The binder covers a surface of a putative pre-16S rRNA nuclease from a Chloroflexota bacterium, made up of a nonpolar loop, the strand that follows it, and nearby helices bearing charged side chains.

The target's sequence: MEDGRVLGIDPGERRVGLAVSDALRLIASPLQVLPRGRDLGPTLEAIARIAREERAVQIVVGYPINADGSIGPQARRSEEFARRLGAVLALPMQLWDERLSSAGAEEALRANGRDLRRARQRGELDAYAAAVMLQDYLDAARLARTRAANLAALESRTRDDAVRLGQHDLSGSGA

The starting minibinder, 65 residues long: MRFRSSGWILDVELNGEVYEYNVYDPAHLERIISQYSQLFEEMIEEADEEELSSLSLRFELRRAQ

A model of the two together, with the target as the first chain:
């Protein structure tokens, strides 16, 4: 069941937030915040080093599409960031639609009683945002695997029951 | 700049393997425990009689060194 660690990246305008998963891809945790200057080169090289240090086997980059589904400036910056990173780092890479996590780090901090002012002062907010995004990705991927596994097991169990016992209860199709 | 933790570590032992997490806040801790508990419930549901005897899940919360 161990799929390997995933590095999540939230490429903000001024800073880049990083998060990392465990090897089982159950938990996303905030990791680090990097500066984003005009020249992305140093930032991309730092990410490549961090990915190696964390033993990441996959990259997920936040894709902040507008609520109405249109591609705005932030989403386009993420597309370019991912393209540039892909030229430097040979790992599987995916853009992840952030509309599911747009309630974001600020809401997660507030809900848990964390001090937003302190988090902003410490520069931690961007790392929290990356962790929220990555956690949503991990949850969605796990849910998709669980649904596929449950469907396969139900189909096998229904078929086995029908053959083994001669029962006519075939209502176990699709749940 | 590296993100700071709470100073607590959660050790999760699942079937003899230990996974270590720096705990960042109470919600983070709750999430870890919930996810491993759900995973373990799924393992129990899928296990035959022989496999059940080898399943284990343990949590230990400790101060970071």
């Amino acid at each position: 069941m161990e799929d390997g660690r995933v590095l999540g990246i939230d490429p903000g305008e001024r800073r880049v937030g990083l998060a990392v998963s465990d090897a089982l891809r159950l938990i996303a945790s905030p990791l680090q915040v990097l500066p984003r200057g005009r020249d992305l080169g140093p930032t991309l090289e730092a990410i490549a080093r961090i990915a190696r240090e964390e033993r990441a086997v996959q990259i997920v980059v936040g894709y902040p599409i507008n609520a109405d589904g249109s591609i705005g400036p932030q989403a386009r910056r993420s597309e370019e960031f991912a393209r540039r990173l892909g030229a430097v780092l040979a790992l599987p890479m995916q853009l992840w639609d952030e509309r599911l996590s747009s309630a974001g780090a600020e809401e997660a901090l507030r809900a848990n009683g964390r001090d937003l002012r302190r988090a902003r002062q410490r520069g931690e907010l961007d790392a929290y945002a990356a962790a929220v995004m990555l956690q949503d990705y991990l949850d969605a991927a796990r849910l998709a695997r669980t649904r596929a596994a449950n469907l396969a097991a139900l189909e096998s169990r229904t078929r086995d029951d029908a053959v083994r016992l001669g029962q006519h209860d075939l209502s176990g199709s699709g749940a | 700049m590296r993100f700071r933790s709470s100073g607590w570590i959660l050790d999760v032992e699942l079937n003899g393997e230990v996974y270590e997490y720096n705990v960042y806040d109470p919600a983070h801790l709750e999430r870890i425990i919930s996810q491993y508990s759900q995973l373990f419930e799924e393992m129990i549901e899928e296990a035959d009689e022989e496999e059940l005897s080898s399943l284990s899940l343990r949590f230990e919360l400790r101060r970071a060194q």

All structures and effects described here are a model's predictions, plausible but never measured. Each trial makes substitutions in the reference, the best binder so far.

## Position 32

Is the interaction likely to be reinforced by valine in place of Ile32? No, it is likely undermined. Ile32, on the binder's first helix, rests against target Ile27. Valine is one carbon shorter and may not reach as well, but this variant cannot be placed on the target reliably.

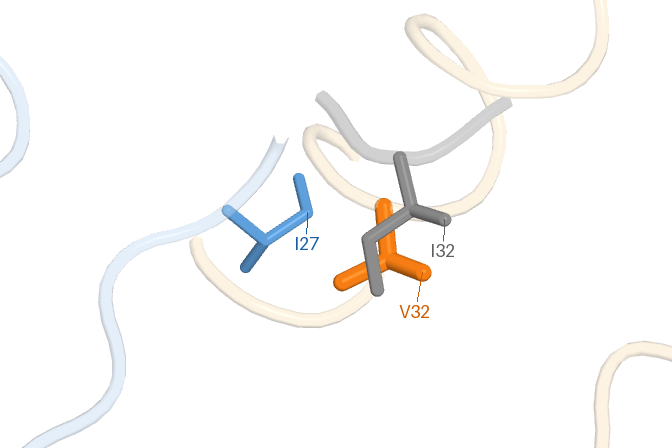
Valine in place of Ile32 near target Ile27, with the old side chain gray, the new one orange and the target blue. Here and below, any dashes link polar atoms that lie close in one sampled model; the text counts only contacts that most of the models share.

## Positions 1 and 36

Do glutamate in place of Met1 and serine in place of Tyr36 enhance predicted affinity? No, it is comparable. Position 1 loses its packing but keeps a backbone hydrogen bond to target Val33, which needs no particular side chain. On the helix, Ser36 gives up target Leu24 and Leu26, with no evident net cost.

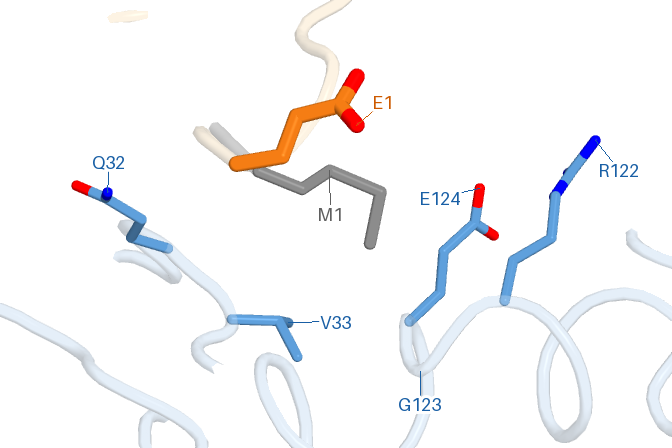
Glutamate in place of Met1, with target Val33, Arg122 and Gly123.

## Position 35

With lysine in place of Gln35, is the binder expected to attach better? Yes, it is, and this variant becomes the reference. This helix position still touches target Ile27, but trades a hydrogen bond to target Arg142 for a salt bridge to target Asp139, which binder Arg31 relinquishes. Lysine's nonpolar stem and positive tip seem to suit these unlike neighbours.

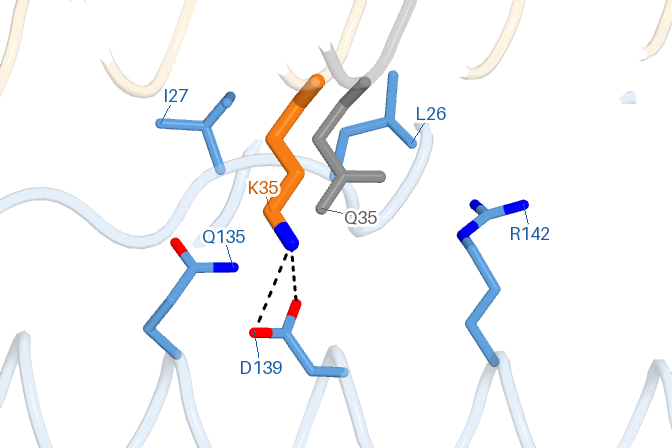
Lysine in place of Gln35, with target Ile27, Asp139 and Arg142.

## Position 21

Does modelled binding survive aspartate in place of Tyr21 intact? No, it weakens greatly. From the binder's second strand, tyrosine hydrogen-bonds to target Asp22 and lies against target Ile27. Aspartate finds a salt bridge with target Arg5, but the lost packing and a negative charge beside Asp22 probably outweigh it.

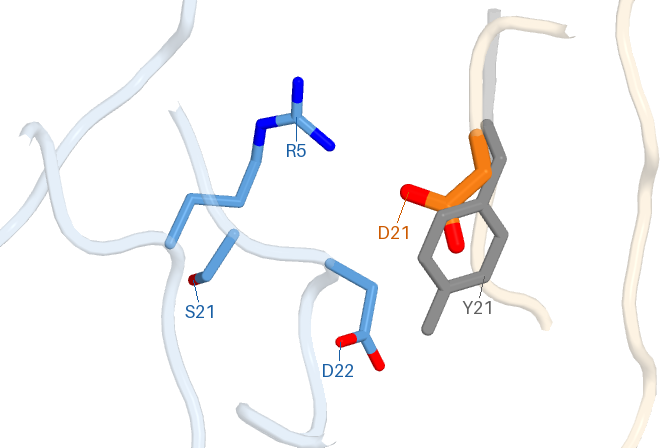
Aspartate in place of Tyr21, with target Arg5 and Asp22 and the old binder laid onto the new pose.

## Position 1

Is the variant with serine in place of Met1 predicted to bind more tightly? No, binding is essentially unchanged. The backbone hydrogen bond to target Val33 persists, suggesting that the main chain does the work at this terminus.

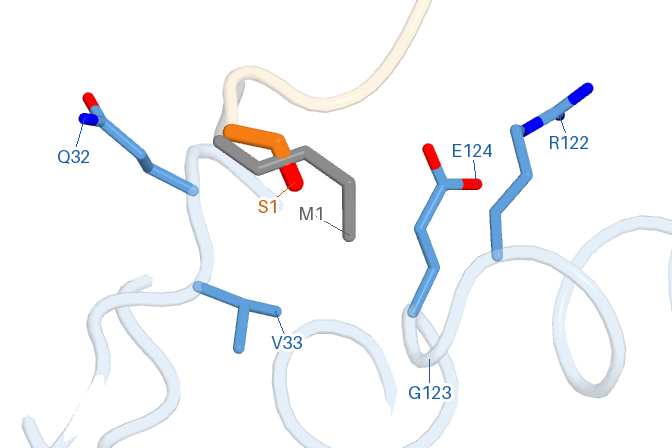
Serine in place of Met1, with target Gln32, Val33 and Gly123.

## Position 14

Is alanine in place of Leu14 likely to reinforce the interaction? No, it likely leaves it as is. Leu14, on the binder's first strand, only grazes target Leu24, so there is apparently little to lose when the smaller alanine makes no lasting contact.

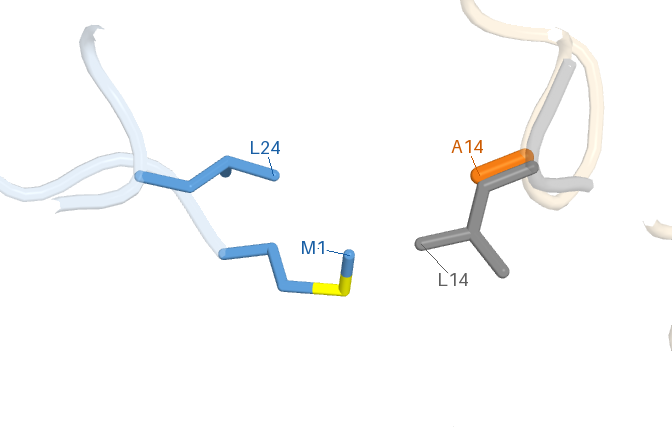
Alanine in place of Leu14, with target Met1 and Leu24.

## Positions 32 and 35

Do leucine in place of Ile32 and histidine in place of Lys35 enhance computed affinity? No, it is sharply diminished. Both original residues touch target Ile27, and the lysine pairs with target Asp139. Leucine branches differently and histidine is mostly uncharged, but the variant's placement is uncertain, and neither substitution can be blamed alone.

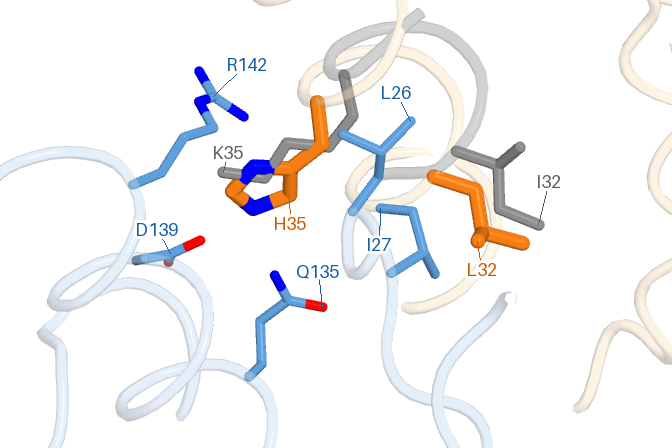
Leucine in place of Ile32 and histidine in place of Lys35, with target Ile27 and Asp139.

## Position 28

With phenylalanine in place of His28, is the binder expected to attach better? Yes, far better, and the substitution is carried forward. Histidine, on the first helix, hydrogen-bonds to target Ser29, whereas phenylalanine lies against both that serine and target Ile27. Covering more nonpolar surface is probably worth more than the hydrogen bond. Nearby, binder Tyr24 exchanges its contact with target Ser29 for one with target Tyr128.

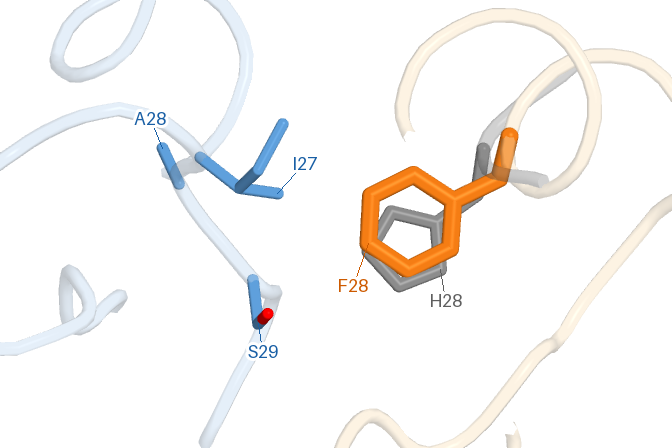
Phenylalanine in place of His28, with target Ile27, Ala28 and Ser29.

## Position 32 again

Does predicted binding survive methionine in place of Ile32 intact? No, it weakens greatly. Both side chains touch target Ile27, so the contacts alone do not explain the loss. Stiff, branched isoleucine may fit here in a way that flexible methionine cannot.

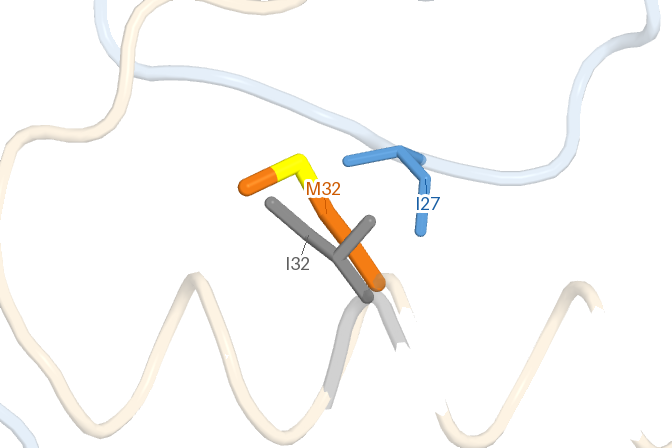
Methionine in place of Ile32, with target Ile27.

## Position 24

Does phenylalanine in place of Tyr24 tighten modelled binding? No, it is essentially unchanged. Either ring reaches from this binder loop to target Pro30 and Tyr128, so the hydroxyl appears dispensable. The reference keeps tyrosine.

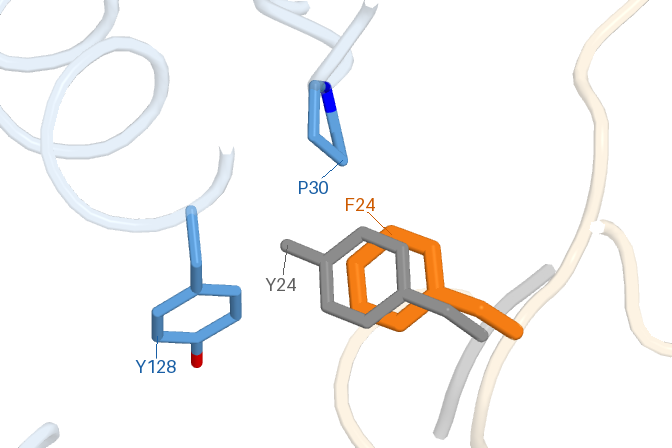
Phenylalanine in place of Tyr24, with target Pro30 and Tyr128.

## Position 28 again

Is the interaction likely to be reinforced by proline in place of Phe28? No, it is likely undermined severely. The ring's contacts with target Ile27 and Ser29 vanish, leaving a faint brush with target Asn112. Proline, lacking a backbone amide hydrogen, may also disturb the helix.

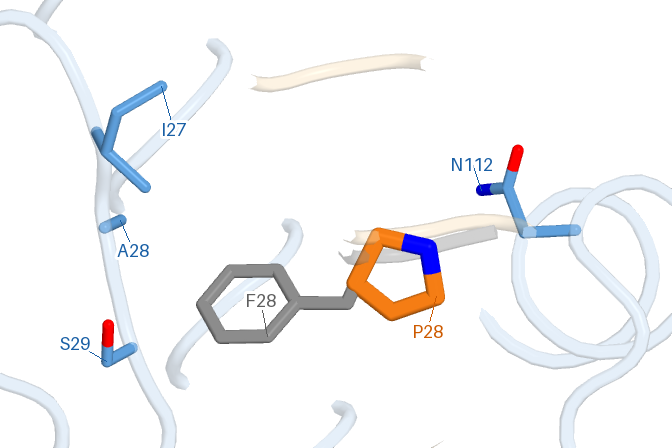
Proline in place of Phe28, with target Ile27, Ser29 and Asn112.

## A charge at position 28

Does glutamate in place of Phe28 enhance predicted affinity? No, it is diminished. Glutamate finds no stable partner, and new hydrogen bonds from binder Arg31 to target Ala28 and Gln135 do not compensate. This again suggests that the spot favors a nonpolar ring.

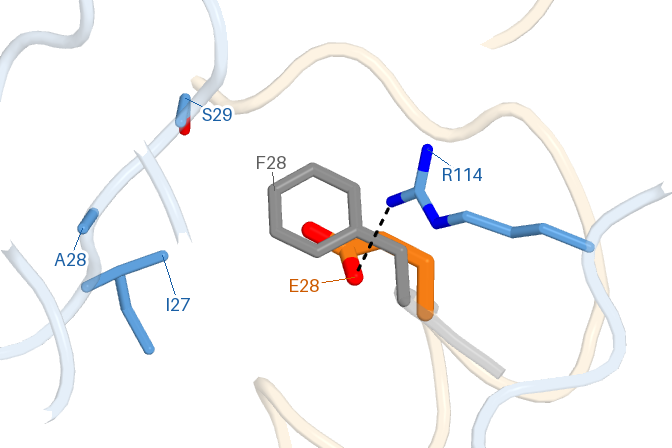
Glutamate in place of Phe28, with target Ile27, Ser29 and Arg114.

## Positions 1 and 39

With asparagine in place of Met1 and histidine in place of Leu39, is the binder expected to attach better? No, about as before. Asn1 retains the backbone bond to target Val33. On the helix, His39 settles against target Leu26, which leucine only skims, while other contacts with that target loop are both gained and lost.

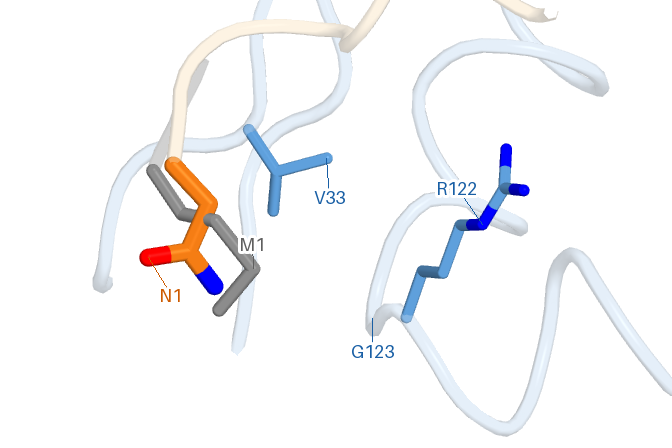
Asparagine in place of Met1, with target Val33, Arg122 and Gly123.

## Positions 19 and 36

Does computed binding survive methionine in place of Tyr19 and isoleucine in place of Tyr36 intact? No, it weakens greatly. On the second strand, Met19 keeps target Leu24 and adds target Asp22 and Leu26, but Ile36 loses most of tyrosine's contact with the two leucines. Since Ser36 is tolerated in an earlier pair, losing that ring alone is an unlikely explanation, and the two effects cannot be separated.

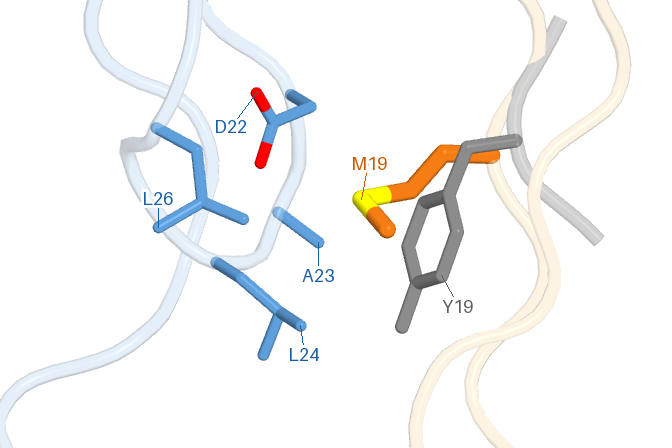
Methionine in place of Tyr19, with target Asp22, Leu24 and Leu26.

## Position 2

Is the variant with valine in place of Arg2 predicted to bind more tightly? No, binding is essentially unchanged. Arginine, in the binder's opening loop, leans on target Gln32, while valine hardly reaches it or target Leu31. That packing seems to contribute little.

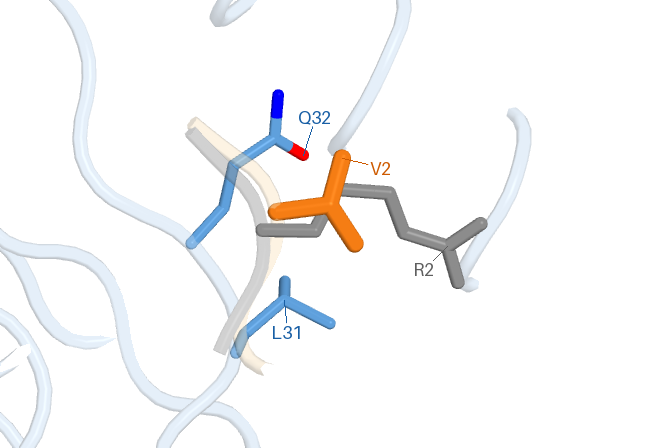
Valine in place of Arg2, with target Leu31 and Gln32.

## Positions 24 and 25

Are phenylalanine in place of Tyr24 and serine in place of Asp25 likely to reinforce the interaction? Yes, it is likely reinforced, and both enter the reference. The ring keeps its contacts with target Pro30 and Tyr128. Asp25 hydrogen-bonds to target Asn112 but sits near the like charge of target Asp115, to which neutral serine instead hydrogen-bonds. Because Phe24 alone changes little, the gain probably comes from serine relieving that repulsion.

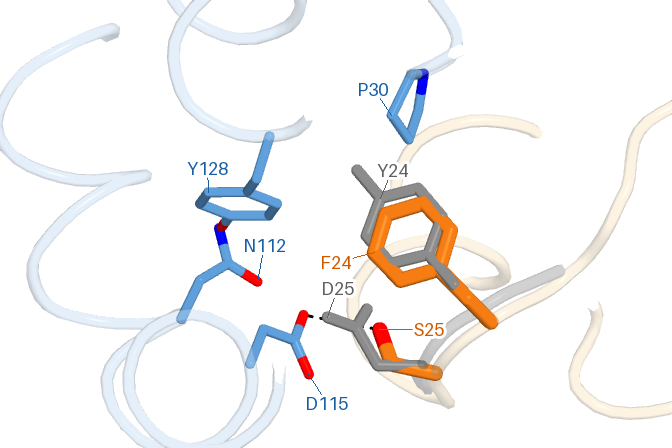
Phenylalanine in place of Tyr24 and serine in place of Asp25, with target Pro30, Asn112, Asp115 and Tyr128.

## Positions 35 and 39

Do tyrosine in place of Lys35 and valine in place of Leu39 enhance modelled affinity? No, it is diminished. Tyrosine still covers target Leu26 and Ile27, and valine meets Leu26, but the salt bridge to target Asp139 becomes a hydrogen bond. Binder Ser25 also loses its bond to target Asp115. The missing charge pair is a plausible cause, though it is not isolated here.

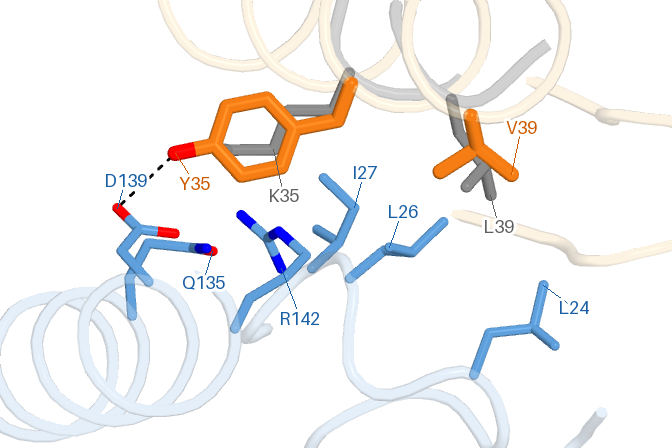
Tyrosine in place of Lys35 and valine in place of Leu39, with target Leu26, Ile27 and Asp139.

## Positions 17 and 35

With lysine in place of Glu17 and glutamine in place of Lys35, is the binder expected to attach better? No, less well. On the second strand, Lys17 turns a like-charge encounter with target Glu2 into a salt bridge. Gln35, however, keeps only target Ile27, leaving target Asp139 to binder Arg31. The earlier gain from Lys35 suggests that its removal drives the loss, although Lys17 is never tested alone.

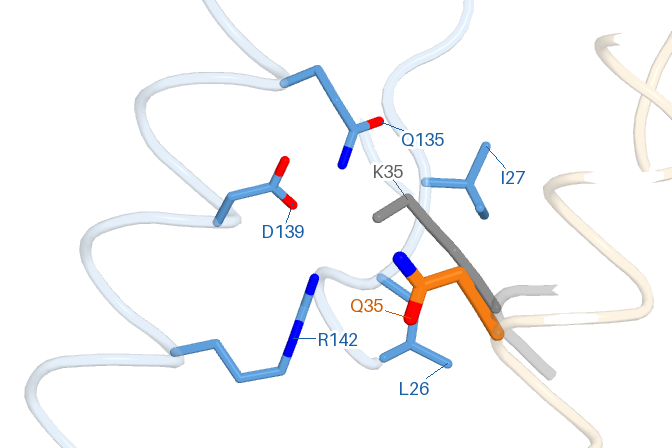
Glutamine in place of Lys35, with target Leu26, Ile27, Gln135 and Asp139.

## The resulting design

Which design fares best overall? It is the one combining Phe24, Ser25, Phe28 and Lys35, which has a confidently modelled interface and is predicted to bind far better than the start.

Its sequence: MRFRSSGWILDVELNGEVYEYNVFSPAFLERIISKYSQLFEEMIEEADEEELSSLSLRFELRRAQ

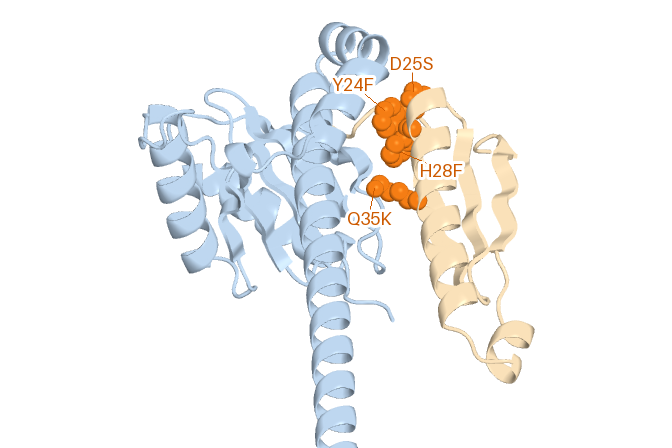
The whole final complex, with the target pale blue, the binder pale orange and the side chains that differ from the start as orange spheres.

What does this target want from a binder? The predictions favor close nonpolar cover of target Ile27, supplied by binder Tyr21, Phe28, Ile32 and the stem of Lys35. Around that core, they favor partners suited to the target's acids: a tyrosine at binder position 21 for Asp22, a small neutral hydrogen-bonding residue at 25 for Asp115, and a positive charge at 35 for Asp139. Either phenylalanine or tyrosine serves at 24. Binder Tyr19 and Tyr36 cover the target loop's leucines, and binder residues 1 and 3 pair with the target strand through the backbone, while the side chains at 1, 2 and 14 tolerate the changes tried.

The predictions disfavor acidic residues at binder positions 21, 25 and 28, proline at 28, and the combination of Met19 and Ile36. They also warn against seemingly mild replacements for Ile32, where shape appears to matter as well as nonpolar character.